Designing a minibinder for streptococcal ribosomal protein L19

The target is 50S ribosomal protein L19 from Streptococcus, or possibly one domain of it. Its site spans several strands and adjoining loops, mixing nonpolar and charged side chains. All structures and outcomes here are computed, so every effect on binding is a prediction, not a measurement.

Target sequence: MQVEIKNIIQTDKQTETIREVHDCQLGQKNGMAYILYQNTDKERVLLKYKEQELLMVRYSEPRTIMSFQEDRLTAAQIPTPLGLQKLTVETTRLFIQPENQYIAADYVLKQAETEDVFARYQLTISWY

Starting binder sequence: NKEEELEEKIVDLFDRFGSGEISIEESKEEIKELFKKNDAKIVIKILMRALKNFLPFPWWRKR

The two are predicted to dock like this:
Amino acid sequence: MQVEIKNIIQTDKQTETIREVHDCQLGQKNGMAYILYQNTDKERVLLKYKEQELLMVRYSEPRTIMSFQEDRLTAAQIPTPLGLQKLTVETTRLFIQPENQYIAADYVLKQAETEDVFARYQLTISWY
Amino acid sequence: NKEEELEEKIVDLFDRFGSGEISIEESKEEIKELFKKNDAKIVIKILMRALKNFLPFPWWRKR
């Protein structure tokens, strides 16, 4: 089974398109579905979802965590050389279609204190 | 030039951290050494620029 992750990332300097395809394992526990894969750095990545929520966890140390809920401000936790950064995720569209093995999220990553925008994102997750 | 060399070291530090080569604790130690050997205002300026370039790509490293 394979998962494809695509993200169109717009910063103030440029637009980047990221596309990765990985072998994955699917599962379900406690009313949540999940997709588990190993990234190119050999770290585990967990994608958990239900009807209107998506959670992404990269098993770095400390963990990298990003949550998504449509029309809600949620948190991102990102390790950096300067420490663990807590940012705000603003999700304008979250579309979860497990029957079509597809998730899309349009979101913005913001500095929590200043509301400065770091980037805008169009994320798609497909598995097959 | 010294500032260019410092920037190269800081970019490399962020790259090694992003790939998992060094831990958050190891990066703190390297940053401490940079402050000992360089003007603090210059170190802070370059660190903040590197951080701004790093944060948009937490899952997918960019060149």

The binder has three helices and a tail loop. The helices gather around the target's Thr80, Pro81 and Leu82, while the tail lies along its strands. Each design edits the incumbent, the best binder so far, and its edits carry forward only if it takes that place.

Is p.Leu13Val/p.Phe17Tyr/p.Leu51Lys affinity-enhancing, affinity-reducing or neutral? Strongly affinity-reducing, by prediction, with no reliable pose. In the starting binder, Phe17 covers target residues 79 to 81 and Leu51 rests on target Thr80 and Leu82. Burying a hydroxyl or a positive charge there may be costly.

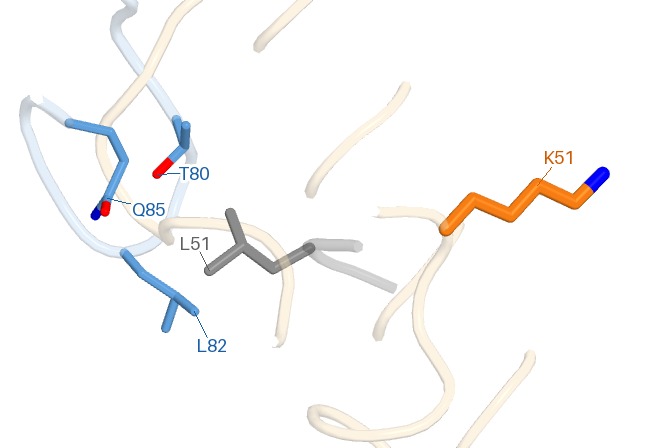
The p.Leu51Lys edit is overlaid on the earlier pose near target Thr80, Leu82 and Gln85, with the old side chain gray, the new one orange and target residues blue. Dashes in these pictures mark polar contacts in a single prediction; a bond that most other predictions lack is treated as absent in the text.

What does p.Lys52Arg/p.Pro58Tyr/p.Trp60Gln do to binding? It enhances predicted binding and becomes the incumbent. In the tail, Tyr58 keeps proline's contacts and extends to target Thr64, Met66 and Leu109. Gln60 trades some of tryptophan's packing for hydrogen bonds to target Glu20 and the Ile5 backbone. On the third helix, Arg52 keeps a salt bridge to target Asp12 and adds a hydrogen bond to the Val117 backbone. Any of these could contribute.

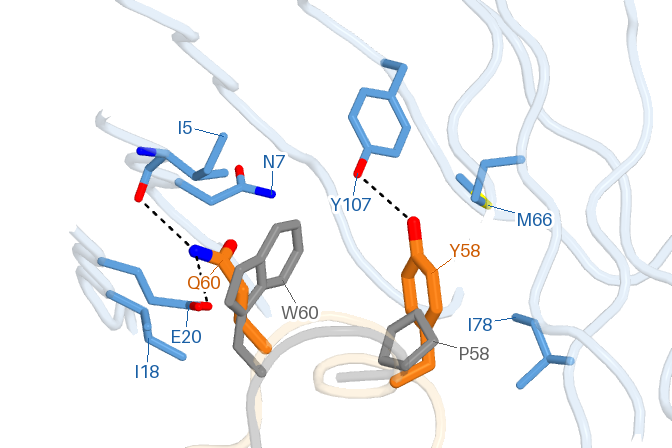
The edits p.Trp60Gln and p.Pro58Tyr appear with target Ile5, Glu20, Met66 and Ile78.

Does p.Phe17Val/p.Ile24Ala/p.Pro56Ala make the binder bind better? No, predicted binding stays about the same. Binder Val17 retains only target Pro81, but Ala24 on the second helix picks up Pro79 and Thr80, perhaps compensating. Binder Ala56 loses packing yet preserves the backbone hydrogen bond to target Tyr121.

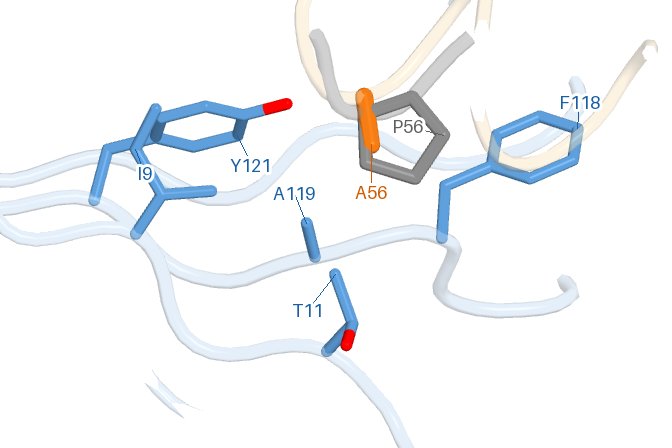
The p.Pro56Ala edit appears with target Thr11, Ala119 and Tyr121.

How does p.Phe17Trp/p.Lys28Glu/p.Tyr58Arg classify? As strongly affinity-reducing in the model. Binder Trp17 keeps phenylalanine's contacts, and position 28 had little contact to lose. The likelier culprit is the binder's new Arg58, which sheds most of tyrosine's packing and brings a positive charge near the target's own Arg58.

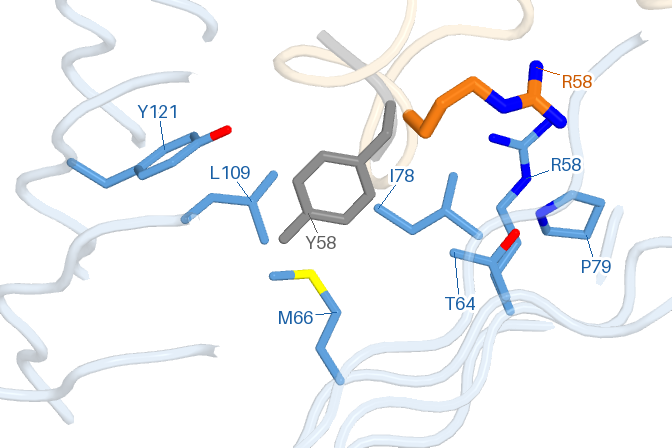
The p.Tyr58Arg edit appears with target Arg58, Met66, Ile78 and Leu109.

What is the effect of p.Met48Ala/p.Leu51Lys/p.Trp59Val? It severely impairs predicted binding, leaving the pose uncertain. Binder Trp59 spanned target Val45, Met56, Val57, Arg58 and Thr64, probably too broad a surface for valine. Lysine at binder position 51 also recurs, so the blame cannot be assigned.

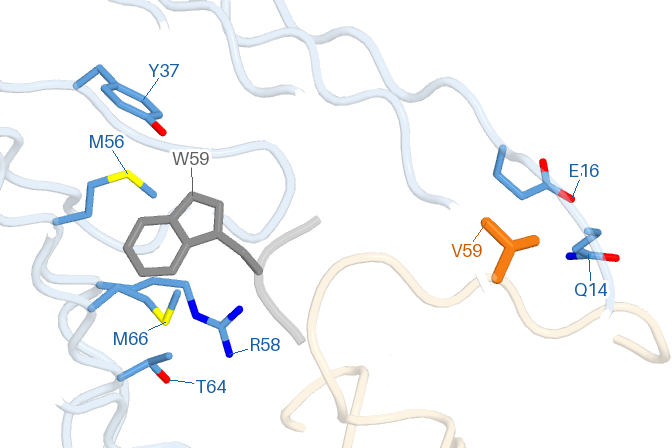
The p.Trp59Val edit is overlaid on the earlier pose near target Met56, Arg58 and Thr64.

Does p.Lys28Met/p.Arg61His/p.Lys62Leu improve binding? No, computed binding hardly changes. Binder His61 replaces a salt bridge to target Asp41 with a hydrogen bond, and Leu62 still lies against target Glu16 without pairing charges. Neither bridge seems essential.

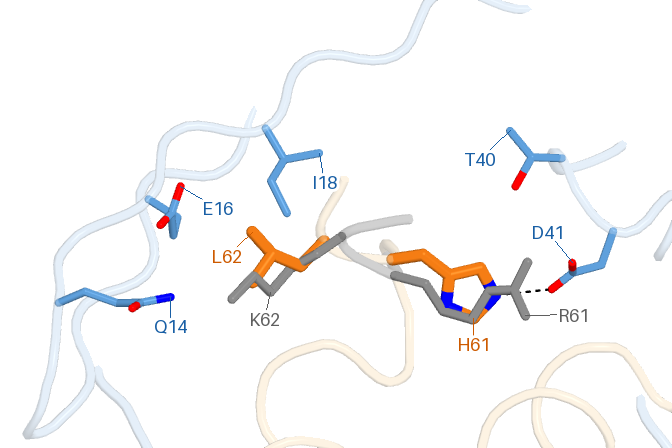
The edits p.Lys62Leu and p.Arg61His appear with target Glu16 and Asp41.

Which class fits p.Leu55Lys/p.Tyr58Asn/p.Arg61Phe? Strongly affinity-reducing, as predicted, with no dependable pose. Binder Leu55 sat against target Ile78, Leu87 and Phe118, an oily patch unlikely to welcome a charge. Asparagine probably cannot replace the ring of binder Tyr58 either.

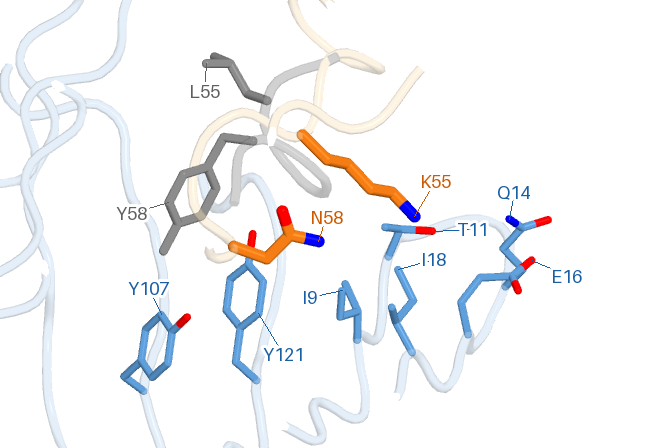
The edits p.Tyr58Asn and p.Leu55Lys are overlaid on the earlier pose, with target Thr11, Tyr107 and Tyr121.

How does p.Ile24Val/p.Phe54Met/p.Arg61Ile affect binding? It impairs predicted binding. Binder Val24 loses isoleucine's packing on target Pro62 and Gly83, and Ile61 cannot bond to target Asp41, while Met54 still meets target Thr80. Since alanine was tolerated at binder position 24, smaller size alone is a poor explanation.

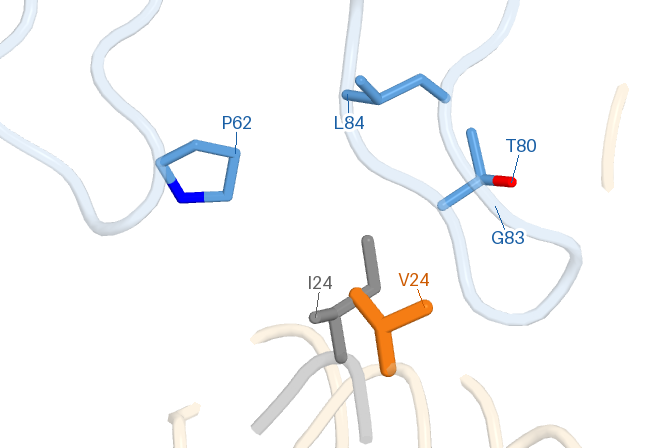
The p.Ile24Val edit appears with target Pro62, Thr80 and Gly83.

Is binding better with p.Phe17Leu/p.Lys28Ser/p.Arg61Lys? No, it is predicted to be worse. Binder Leu17 releases target Pro79 and Thr80, though Ser28 gains a hydrogen bond to the Pro81 backbone. Binder Lys61 keeps the bridge to target Asp41 but approaches target Arg58. Lost packing and repulsion may outweigh the gain.

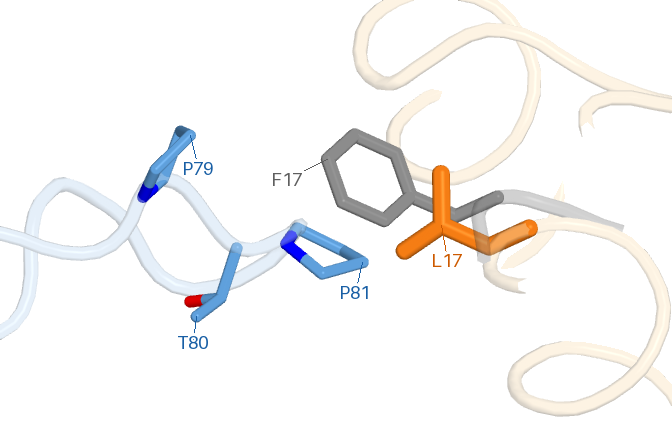
The p.Phe17Leu edit appears with target Pro79, Thr80 and Pro81.

Is p.Ile24Lys/p.Ile31Phe/p.Leu51Phe enhancing, reducing or neutral for affinity? Strongly reducing, by prediction, and the model cannot place the binder with confidence. All three original side chains touched target residues 80 to 83. A new charge and two bulky rings may disrupt the fit around that loop.

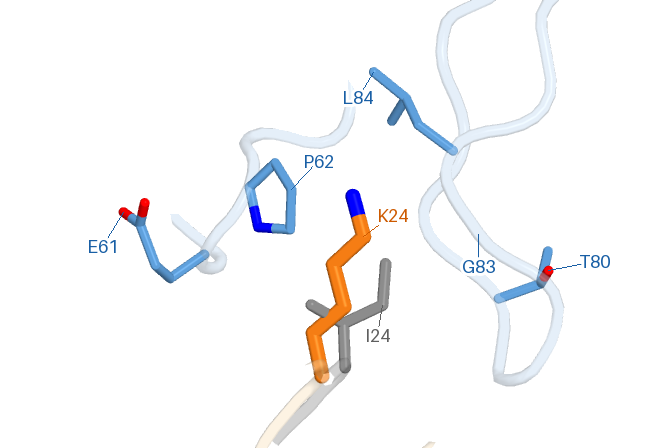
The p.Ile24Lys edit is overlaid on the earlier pose near target Glu61, Pro62 and Gly83.

What does p.Ile24Leu/p.Leu51Glu/p.Arg52Met do to binding? It leaves predicted binding roughly unchanged. Binder Met52 loses arginine's polar contacts and Leu24 only grazes the target. Binder Glu51, however, keeps leucine's packing and hydrogen-bonds to target Thr80 and Gln85, perhaps offsetting those losses. Position 51 apparently need not be nonpolar.

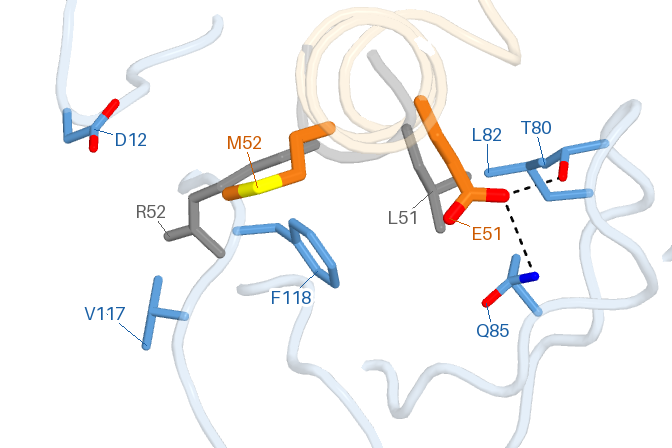
The edits p.Leu51Glu and p.Arg52Met appear with target Asp12, Thr80, Gln85 and Val117.

Does p.Leu13Ile/p.Phe17Met/p.Phe57Asp strengthen binding? No, modelled binding is worse. Both first-helix edits preserve their contacts. In the tail, Asp57 gives up packing on target Ile9, Glu16 and Ile18 and sets a negative charge beside Glu16, making repulsion a plausible cause.

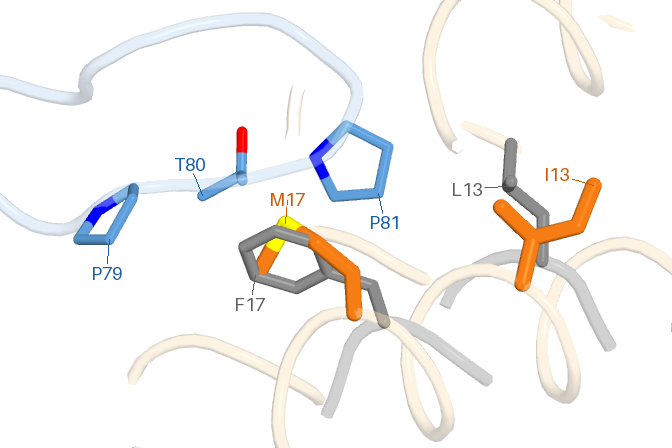
The edits p.Phe17Met and p.Leu13Ile appear with target Pro79, Thr80 and Pro81.

How does p.Arg52Lys/p.Tyr58Pro/p.Gln60Phe classify? As affinity-reducing in the model. It largely undoes the incumbent's edits: binder Lys52 only brushes target Asp12, Pro58 loses target Thr64, Met66 and Leu109, and Phe60 packs without glutamine's hydrogen bonds. This supports the earlier trio without separating its members.

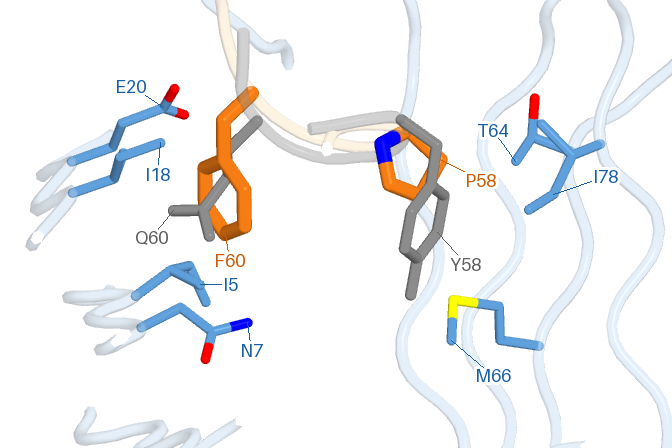
The edits p.Tyr58Pro and p.Gln60Phe appear with target Ile5, Glu20, Met66 and Ile78.

What is the effect of p.Phe17Ile/p.Ile31Trp/p.Phe54Asn? It severely impairs predicted binding, and no trustworthy pose emerges. Two binder rings that covered target Thr80 disappear, while tryptophan may crowd the spot where binder Ile31 met target Pro81.

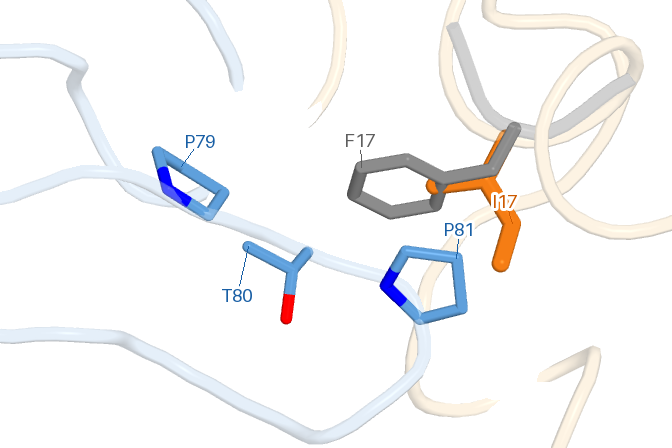
The p.Phe17Ile edit is overlaid on the earlier pose near target Pro79, Thr80 and Pro81.

Does p.Phe14Leu/p.Leu51Met/p.Leu55Ala improve binding? No, predicted binding is far worse. Binder Leu14 still meets target Pro81, but Met51 loses target Leu82, and Ala55 retains Phe118 without reaching Ile78 or Leu87. Alanine probably leaves that oily patch underfilled.

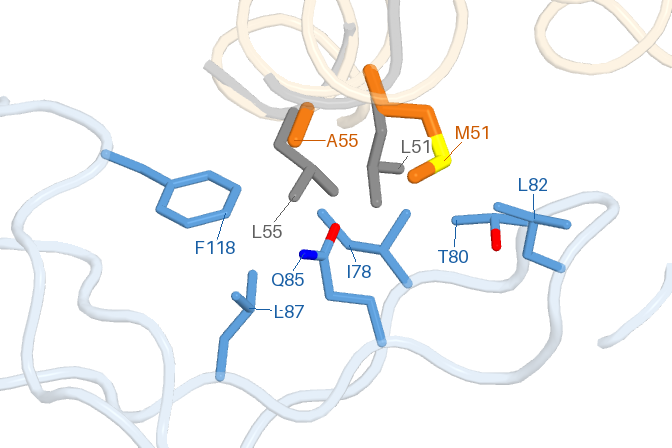
The edits p.Leu55Ala and p.Leu51Met appear with target Ile78, Leu82, Leu87 and Phe118.

Which class fits p.Leu47Phe/p.Arg52Glu/p.Leu55Ala? Strongly affinity-reducing, by prediction. Binder Ala55 again retains only target Phe118, and Glu52 forfeits the bonds to target Asp12 and Val117. Binder Phe47 adds target Pro81, but the unedited Leu51 and Phe54 lose target Thr80, suggesting that the third helix shifts.

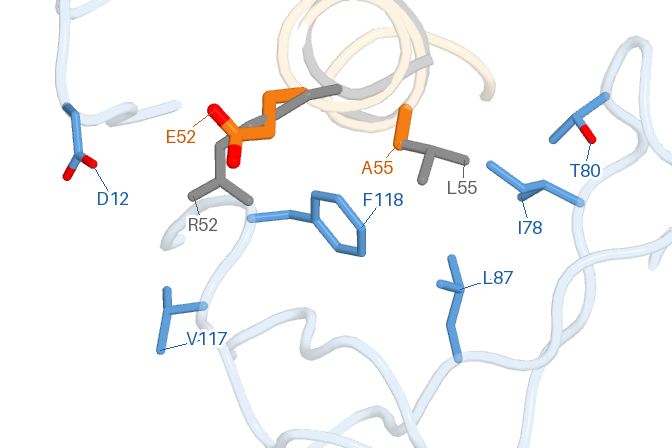
The edits p.Leu55Ala and p.Arg52Glu appear with target Asp12, Ile78, Leu87 and Phe118.

How does p.Ile24Phe/p.Ile31Val/p.Phe57His affect binding? It enhances predicted binding and becomes the incumbent. Binder Phe24 keeps target Pro62 and Gly83 and adds Pro79 and Leu84, while Val31 still meets Pro81. Binder His57 exchanges packing for a hydrogen bond to target Glu16. Wider coverage and a suitable partner for that acid may both help.

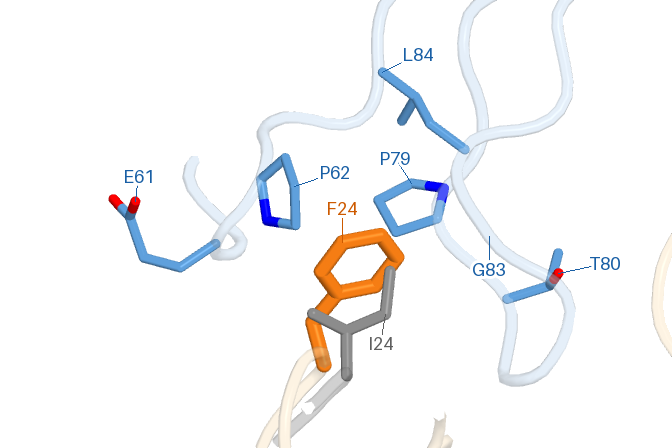
The p.Ile24Phe edit appears with target Pro62, Pro79, Gly83 and Leu84.

That design is the best overall. It carries p.Ile24Phe/p.Ile31Val/p.Lys52Arg/p.Phe57His/p.Pro58Tyr/p.Trp60Gln, with a confidently modelled interface and better predicted binding than the starting binder.

Final binder sequence: NKEEELEEKIVDLFDRFGSGEISFEESKEEVKELFKKNDAKIVIKILMRALRNFLPHYWQRKR

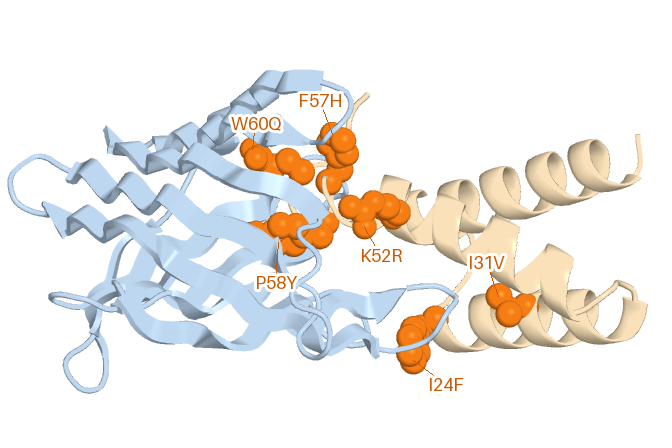
The final complex shows the target in pale blue and the binder in pale orange, with side chains changed from the start as orange spheres.

What does this target want from a binder? Because edits always come in groups, each preference is an inference. The predictions favor nonpolar cover around target residues 79 to 84, with phenylalanine at binder positions 17, 24 and 54, a compact residue at 31, and leucine at 51, where glutamate is also tolerated. They favor binder Leu55 on the patch formed by target Ile78, Leu87 and Phe118, and broad rings at binder positions 58 and 59. Hydrogen-bond donors suit the polar contacts: binder Arg52 at the target's Val117 backbone, His57 at target Glu16, and Gln60 at the target's Ile5 backbone.

The predictions disfavor shrinking or charging binder position 55, lysine at 51, large rings at 31, and removing the rings at 58 or 59. They also argue against placing a positive charge beside target Arg58 or a negative one beside target Glu16.